# Antibody Fv edits against a putative pre-16S rRNA nuclease

An arginine on a strand, next to a helix lined with acidic residues, marked this site on the putative pre-16S rRNA nuclease of Aeriscardovia sp. All structures and binding effects described here were computed by a structure prediction model and are plausible guesses rather than measurements.

Target: MKCMGVDLGKRRIGLALGESESLMAWPLRTVEAGGDPFFALDEVSEIAIEEGVGLVAVGLPLNMDGSFGPSARAALRWKEAFEKMVPCRVETADERLTTLSAHRELESMGMRANRHMRVVDQLSAVMILQSAMERERGRKSAGSGQ

Starting Fv: VH: QVQLQESGPGLVKPSGTLSLTCAVSGGSIRSSFDKTWVRQPPGRGLEWIGEILRRGITNYNPSLKSRVTISVDQSKSQFSLKLTSVTAADTAVYYCLRDRGSKAAWGQGTLVTVSS VL: DIQLTQSPSSLSASVGDRVTITCRASQSIIIFLNWYQQKPGKAPKFLIFSAKFLQSGVPSRFSGGGSGTDFTLTISSLQPEDFATYYCQQTVSTPYTFGQGTKVEIK

Computed backbone of the complex, before any changes:
């Protein structure tokens, strides 16, 4: 099944594609949001439909203690609007650890060399999508013994 | 299937303006994919010229930036390239393409010769 | 601008040979590298995206690898239709530069 990962941001939205059967995910593109991710709802919906995805995983930016902040609440509102625009299943994915991993990877490669940061959002989207697909496989593996 | 076709004059005089259009069929020009121009001088490698994004944001190769304009005409399902003050060094096959990350559709290419 | 240097610039090989082409970036491009095949008189054809993922319809004898600054394109068993010039391209930052190309000639 083809899947899409979404890393929401006010200025930019990172997108990734993947195949759930192979657990492979890769960067797709960055969508400009102009300060409000709701301005990009139609563009992201068009991409999801054109790619024929069966699952979209939207990053949920919880506070590090797991509580809901303004960003997490905004992500839930965006997800609710997005669900009405696409024919596929839409889920949230906890992005607390995926965001930190993306930043560590860029630091190891030299931040000055990577000042064009559109790719950060795409890498975060890849990690969000990988986490969602791995969680789905984990649920199937645990359930298959039952 | 999305199809791309370049058109425009094949011969341009030095100091003139190179003008090309790319017609997009089999899909919406308004969609989120990047509209891009690439060129290849005869017997040489590929050079990225620039792009225009859905929201009208343009990115140009700095080596060409002052001379390049990329624009979209949604009513005609076309996007265009203008390159001003051309010289013999601008002689190349010009390609338009629709870039969607893991998918790219290339036009067939059109040779533009800069000669008096 | 990020420079991409391909090696070798050209090579000759026999049908059935294993061919490896390298692309080196002047700074890290993470995994944001594409590979293209171009036959004479034709537009480039998309082969590999994000360093290692094959475009739909590309034969499995093609594979890509690497990350950071060093990347490879491998043809495991060269076929007569693989005679072409191969280009890498980075997509980390504009201008999205190409390598200078590697011409593969079949003996």
């Amino acid at each position: 099944m083809k899947c899409m990962g979404v890393d929401l941001g006010k200025r930019r939205i990172g997108l990734a594609l993947g195949e759930s059967e192979s657990l492979m995910a890769w960067p797709l593109r960055t969508v400009e949001a102009g300060g409000d991710p709701f301005f990009a709802l139609d563009e992201v919906s068009e991409i999801a439909i054109e790619e024929g995805v069966g699952l979209v995983a939207v990053g949920l930016p919880l506070n590090m203690d797991g509580s809901f902040g303004p960003s997490a609440r905004a992500a839930l509102r965006w997800k609710e609007a997005f669900e009405k625009m696409v024919p596929c299943r839409v889920e949230t994915a906890d992005e607390r650890l995926t965001t930190l991993s993306a930043h560590r990877e860029l630091e190891s490669m030299g931040m000055r060399a990577n000042r064009h940061m559109r790719v950060v959002d795409q890498l975060s989207a890849v990690m969000i999508l990988q986490s969602a697909m791995e969680r789905e496989r984990g649920r199937k593996s645990a359930g298959s013994g039952q | 299937q999305v199809q791309l076709q370049e058109s425009g004059p094949g011969l341009v005089k030095p100091s003139g303006t190179l003008s090309l259009t790319c017609a997009v069929s089999g899909g919406s020009i308004r969609s989120s994919f990047d509209k891009t121009w690439v060129r290849q001088p005869p017997g040489r490698g590929l050079e990225w010229i620039g792009e225009i994004l859905r929201r009208g944001i343009t990115n140009y190769n700095p080596s060409l930036k002052s001379r390049v304009t990329i624009s979209v005409d949604q009513s005609k399902s076309q996007f265009s390239l203008k390159l001003t003050s051309v010289t013999a060094a601008d002689t190349a096959v010009y390609y338009c393409l629709r870039d969607r990350g893991s998918k790219a559709a290339w036009g067939q290419g059109t040779l533009v010769t800069v000669s008096s | 601008d990020i420079q991409l240097t391909q090696s070798p610039s050209s090579l000759s090989a026999s049908v059935g040979d294993r061919v490896t082409i390298t692309c080196r970036a002047s700074q890290s491009i993470i995994i944001f590298l594409n590979w293209y095949q171009q036959k004479p008189g034709k537009a480039p054809k998309f082969l590999i995206f994000s360093a290692k993922f094959l475009q739909s319809g590309v034969p499995s004898r093609f594979s890509g690898g690497g990350s950071g600054t060093d990347f490879t394109l491998t043809i495991s068993s060269l076929q007569p239709e693989d005679f072409a010039t191969y280009y890498c391209q980075q997509t980390v930052s504009t201008p999205y530069t190409f390598g200078q190309g590697t011409k593969v000639e079949i003996k």

Numbering is sequential along each chain. Binder residues carry HC (heavy chain) or LC (light chain), and unprefixed residues belong to the target. Initially, the HC faced the arginine, R29, and acidic residues from D42 to E51, while the LC covered a largely nonpolar surface around W26, P27 and V119.

## HC S32N

HC S32 in CDR-H1 lay against E43 and I47, its backbone hydrogen-bonded to R29. The asparagine mutant, modelled with the target, was seemingly no different as a binder and was not kept. It gained a hydrogen bond to E50 while HC R98 lost its salt bridge there, possibly an even trade.

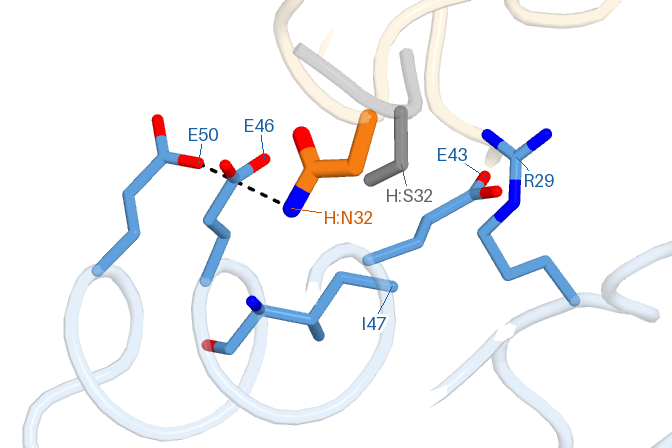
HC S32N, with the old side chain gray, the new one orange, and target residues including R29, I47 and E50 blue. Throughout, dashed lines are the polar contacts of just the one model drawn; only those that persist from model to model count as bonds in the text.

## HC I57Y

HC I57 in CDR-H2 rested on E32. Tyrosine was predicted to leave the Fv better able to bind, and the edit was carried forward. The ring also rested on E32, perhaps covering it more fully. CDR-H3 contacts changed too: HC R100 left E50 for the backbone of L28, and HC S102 hydrogen-bonded to E51.

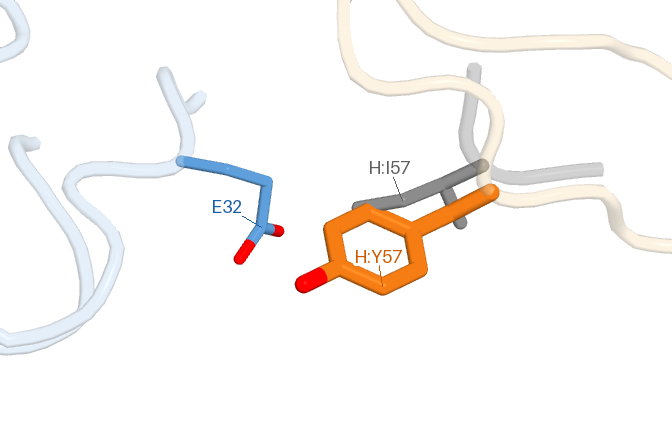
HC I57Y beside target E32.

## HC S31L/R54S and LC F32P

HC S31 had no steady contact, HC R54 paired with D42, and LC F32 in CDR-L1 sat among P27, V119 and L123. This mutant was predicted to bind far more loosely than the best design so far and was dropped. It could not be placed reliably on the target, so its contacts were unknown. Losing both a salt bridge and an aromatic contact was a plausible cause.

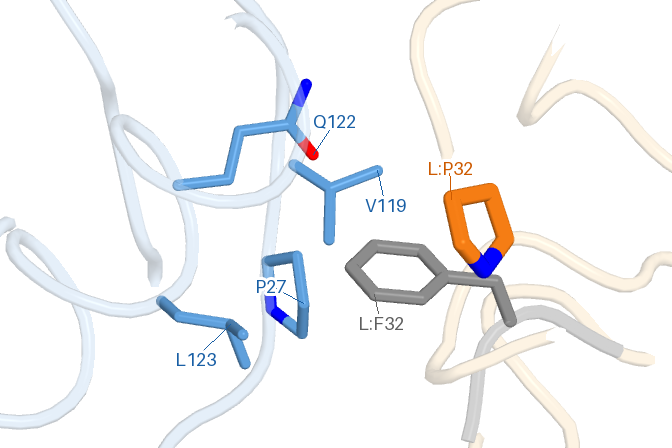
LC F32P with target P27, V119 and L123.

## HC S31K and LC F32M/F49M

HC S31 lacked a partner, LC F32 touched P27, V119 and L123, and framework residue LC F49 lay against W26. In the model, these edits appeared highly detrimental to binding and were discarded. HC K31 only grazed E46, and LC M49 reached W26 and L28. LC M32 retained just P27, suggesting that a flexible chain could not span the patch as the ring had.

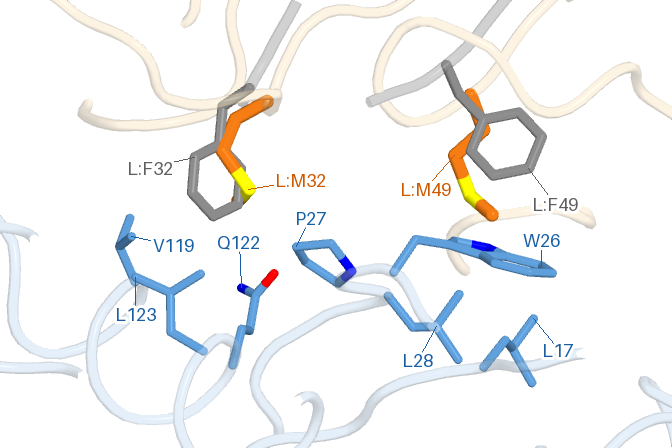
LC F32M/F49M with target W26, P27, L28, V119 and L123.

## HC S32H and LC F49W/S93T

The HC S32 backbone bonded to R29, LC F49 touched W26, and LC S93 brushed H116. With these edits in place, the binder was expected to fall far short of the best design so far, which stayed. HC H32 exchanged the R29 bond for one to E46, while LC W49 and LC T93 contacted W26 and H116, respectively. Letting go of R29 may have contributed.

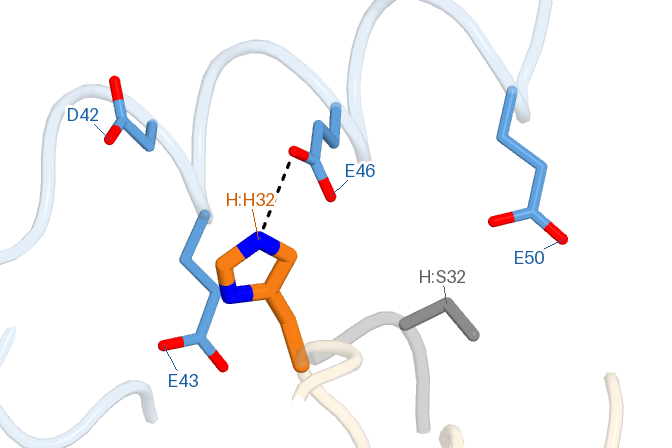
HC S32H near target E43 and E46.

## HC S31G/L53N/Y57H

HC S31 made no lasting contact, HC L53 skimmed E32, and HC Y57 rested on it. The modelled mutant was seemingly a stronger binder and became the best design so far. The new residues hardly met the target, but HC S32 gained hydrogen bonds to R29 and E43, and HC R100 regained E50, while HC S102 released E51. Glycine may have helped CDR-H1 settle, although no edit was isolated.

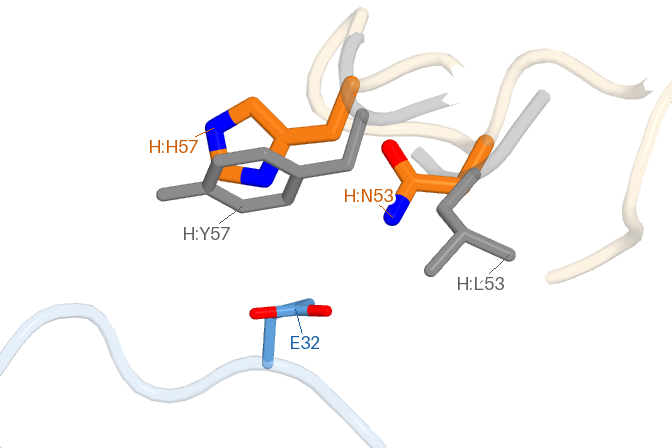
HC L53N/Y57H around target E32.

## HC N53D/R55D and LC F32S

HC N53 grazed E32, HC R55 hydrogen-bonded to the F39 backbone, and LC F32 occupied its nonpolar patch. The edits were predicted to leave the Fv much less able to bind and were rejected. The pose shifted, neither aspartate held a contact, and LC S32 scarcely reached V119. Repulsion from the acidic surface and loss of the ring were both likely costs.

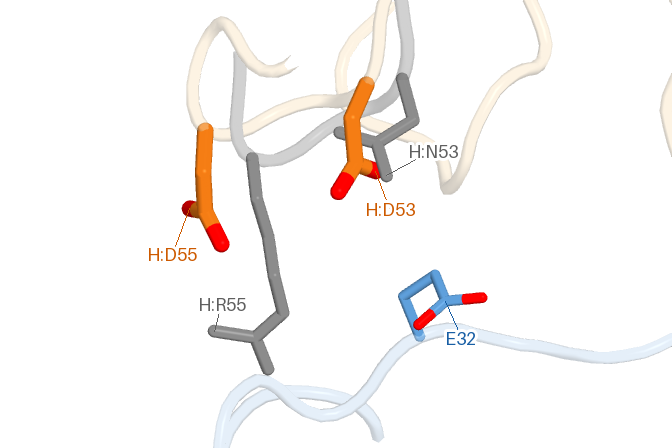
HC N53D/R55D near target E32, with the old binder laid onto the new pose.

## HC S32G/F33K/R54Y

HC S32 bonded to R29 and E43, HC F33 lightly touched R29 and E50, and HC R54 formed salt bridges with D42 and E46. Computed binding was looser, and the mutant was set aside. HC G32 bonded to R29 through its backbone, and HC Y54 only leaned on E43. HC K33 sat near the like-charged R29 and took over E50 and E51 from HC R100, so its salt bridges probably added little.

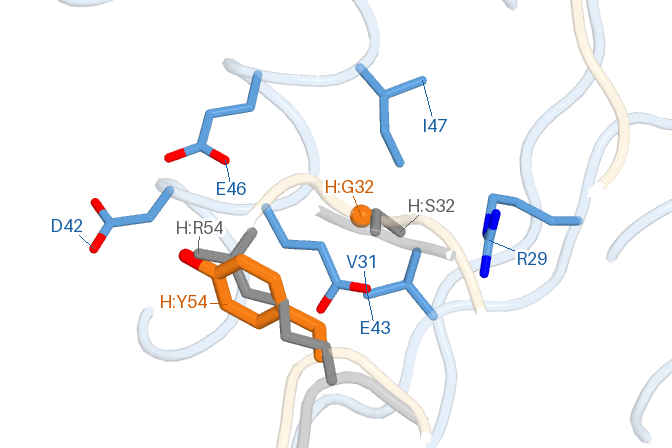
HC S32G/R54Y with target R29, D42, E43 and E46.

## HC K35Y/H57I and LC V92F

HC K35 had no steady partner, HC H57 brushed E32, and LC V92 in CDR-L3 touched V119. The edits appeared inconsequential for predicted binding and were not kept. HC Y35 stayed off the target, HC I57 met E32, and LC F92 spread across M111, H116 and V119. The added contacts did not explain the unchanged result.

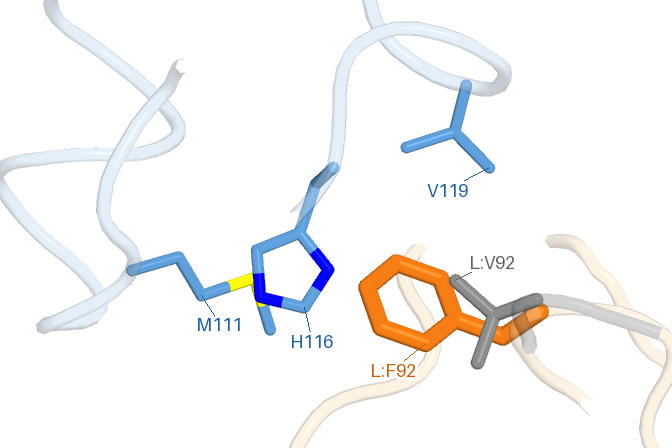
LC V92F with target M111, H116 and V119.

## LC I31L/F32L/V92A

LC I31 lay on P27, LC V92 on V119, and LC F32 on both as well as L123. With these edits, the modelled binder greatly underperformed the best design so far and was dropped. LC L31 and LC A92 lost steady contact, and LC L32 no longer reached L123. Nonpolar character alone seemed insufficient without matching size and shape.

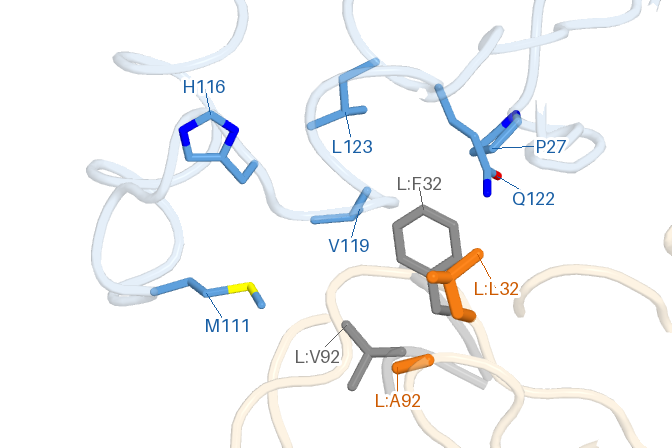
LC F32L/V92A with target P27, V119 and L123.

## HC F33K

HC F33 made only glancing contact with R29 and E50. Modelled with lysine as its sole edit, the Fv was seemingly a far weaker binder, so phenylalanine stayed. The lysine paired with E50, but HC S32 lost its hydrogen bonds to R29 and E43, and HC R100 came off R29. The ring may have supported its neighbours, and a positive charge near R29 may have been unwelcome. Why the edit cost less alongside HC S32G/R54Y was unclear.

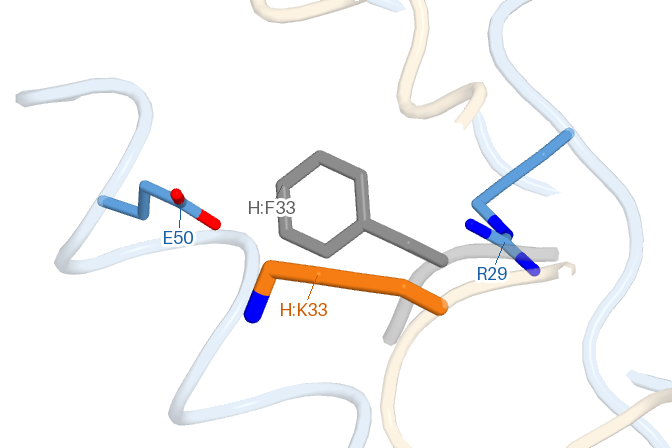
HC F33K with target R29 and E50.

## HC R54Y/S102Y and LC F32V

HC R54 paired with D42 and E46, HC S102 in CDR-H3 skimmed W26 and L28, and LC F32 spanned P27, V119 and L123. This mutant was expected to be much less able to bind and was discarded. HC Y102 gained contacts with L17, L28 and E51. These were probably outweighed, since HC Y54 lacked the salt bridges and LC V32 hardly reached P27.

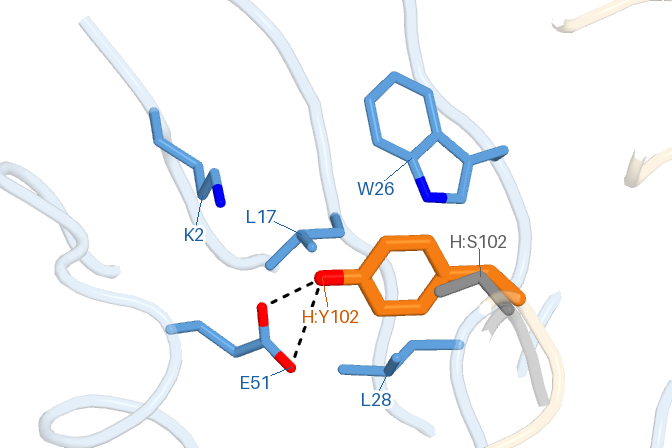
HC S102Y with target L17, W26, L28 and E51.

## HC S32N alongside HC G31

HC S32 now hydrogen-bonded to both R29 and E43. Asparagine was predicted to make this Fv bind more loosely, and serine was retained. HC N32 kept R29 and I47 but lost E43. The starting design had lacked that hydrogen bond to E43, which may explain why the same edit had been neutral there.

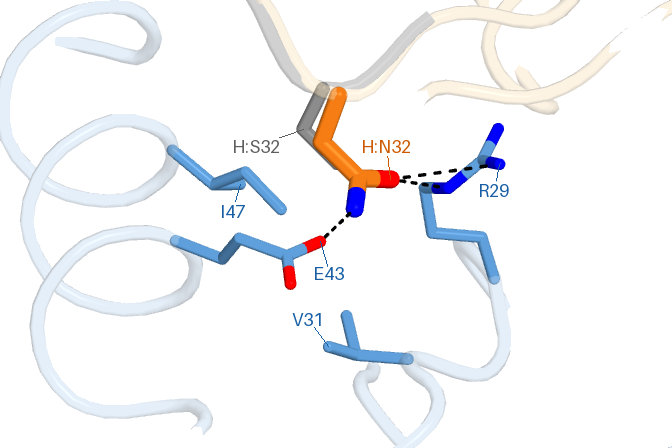
HC S32N with target R29, E43 and I47.

## HC N53R/K103Y and LC V92W

HC N53 brushed E32, HC K103 formed a salt bridge with E51, and LC V92 touched V119. The edits appeared detrimental to computed binding and were not adopted. LC W92 fitted against L106, M111, H116 and V119. However, HC Y103 lost E51 and HC R53 came close to R29 and R118, so poorer charge matching was the likely cause.

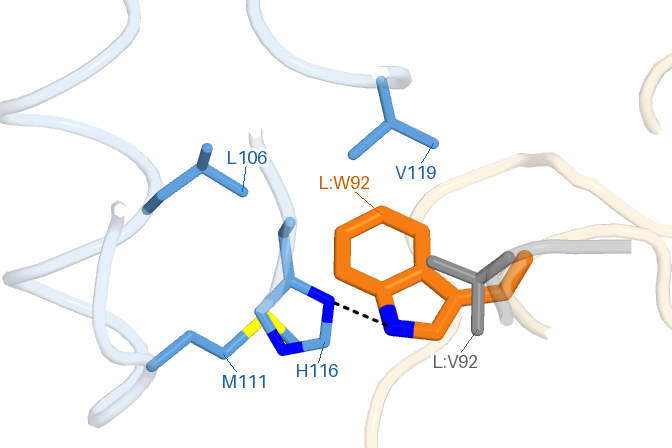
LC V92W with target L106, M111, H116 and V119.

## HC S102N and LC V92F/T94Y

HC S102 grazed W26 and L28, LC V92 rested on V119, and LC T94 had no steady contact. With these edits in place, the binder was predicted to outbind the best design so far, and they were kept. HC N102 lay against L28 and hydrogen-bonded to E51, while LC F92 covered M111, H116 and V119. R118 gained contact with LC Y94 and hydrogen bonds from LC Y96 and the backbones of LC T91 and LC F92. Enclosing R118 plausibly helped, though no single edit could be credited.

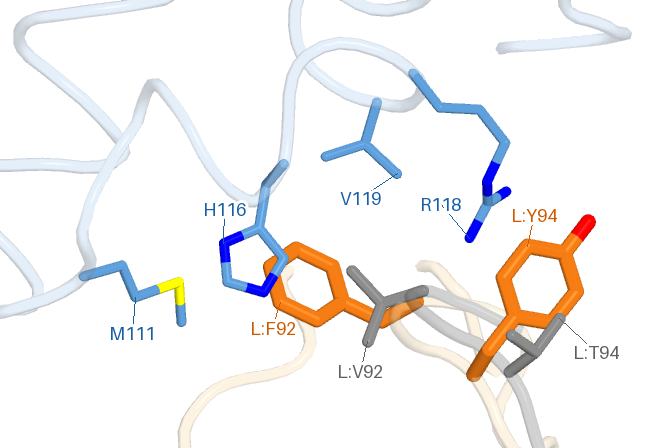
LC V92F/T94Y with target M111, H116, R118 and V119.

## HC S31G/L53N/I57H/S102N and LC V92F/T94Y combined

These accumulated edits gave the best design overall, predicted to bind far better than the starting Fv, with a confidently modelled interface.

Final Fv: VH: QVQLQESGPGLVKPSGTLSLTCAVSGGSIRGSFDKTWVRQPPGRGLEWIGEINRRGHTNYNPSLKSRVTISVDQSKSQFSLKLTSVTAADTAVYYCLRDRGNKAAWGQGTLVTVSS VL: DIQLTQSPSSLSASVGDRVTITCRASQSIIIFLNWYQQKPGKAPKFLIFSAKFLQSGVPSRFSGGGSGTDFTLTISSLQPEDFATYYCQQTFSYPYTFGQGTKVEIK

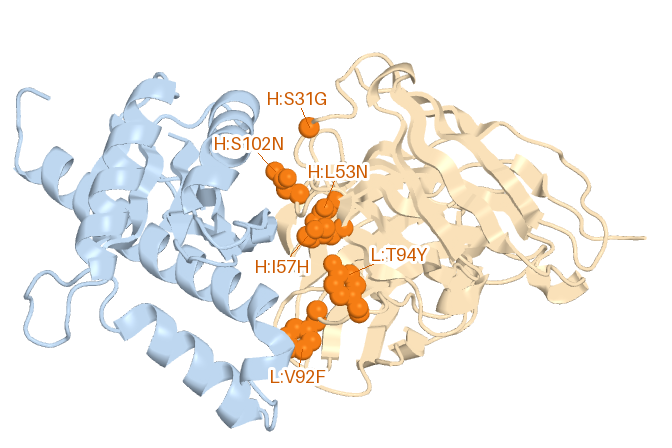
The final complex, with the target pale blue, the binder pale orange, and side chains that differ from the start as orange spheres.

## What the predictions favored

On the polar side, the predictions favored positive side chains facing the acidic helix: HC R54 and HC R55 near D42 and E43, HC R100 at E50 and E51, and HC K103 at E51. R29 was served by acidic HC D34 and small, hydrogen-bonding HC S32, with aromatic HC F33 between them. Neutral polar residues suited the edges, with HC N53 and HC H57 at E32 and HC N102 at E51.

On the nonpolar side, they favored aromatic rings: LC F32 across P27, V119 and L123, LC F49 and LC F53 on W26, and LC F92, LC Y94 and LC Y96 around H116, R118 and V119.

Every mutant that replaced LC F32 was predicted to bind far worse, although each carried other edits. The predictions also argued against lysine at HC 33 and, on evidence from combined edits only, against arginine at HC 53, acidic residues in CDR-H2, and giving up the salt bridges of HC R54 or HC K103.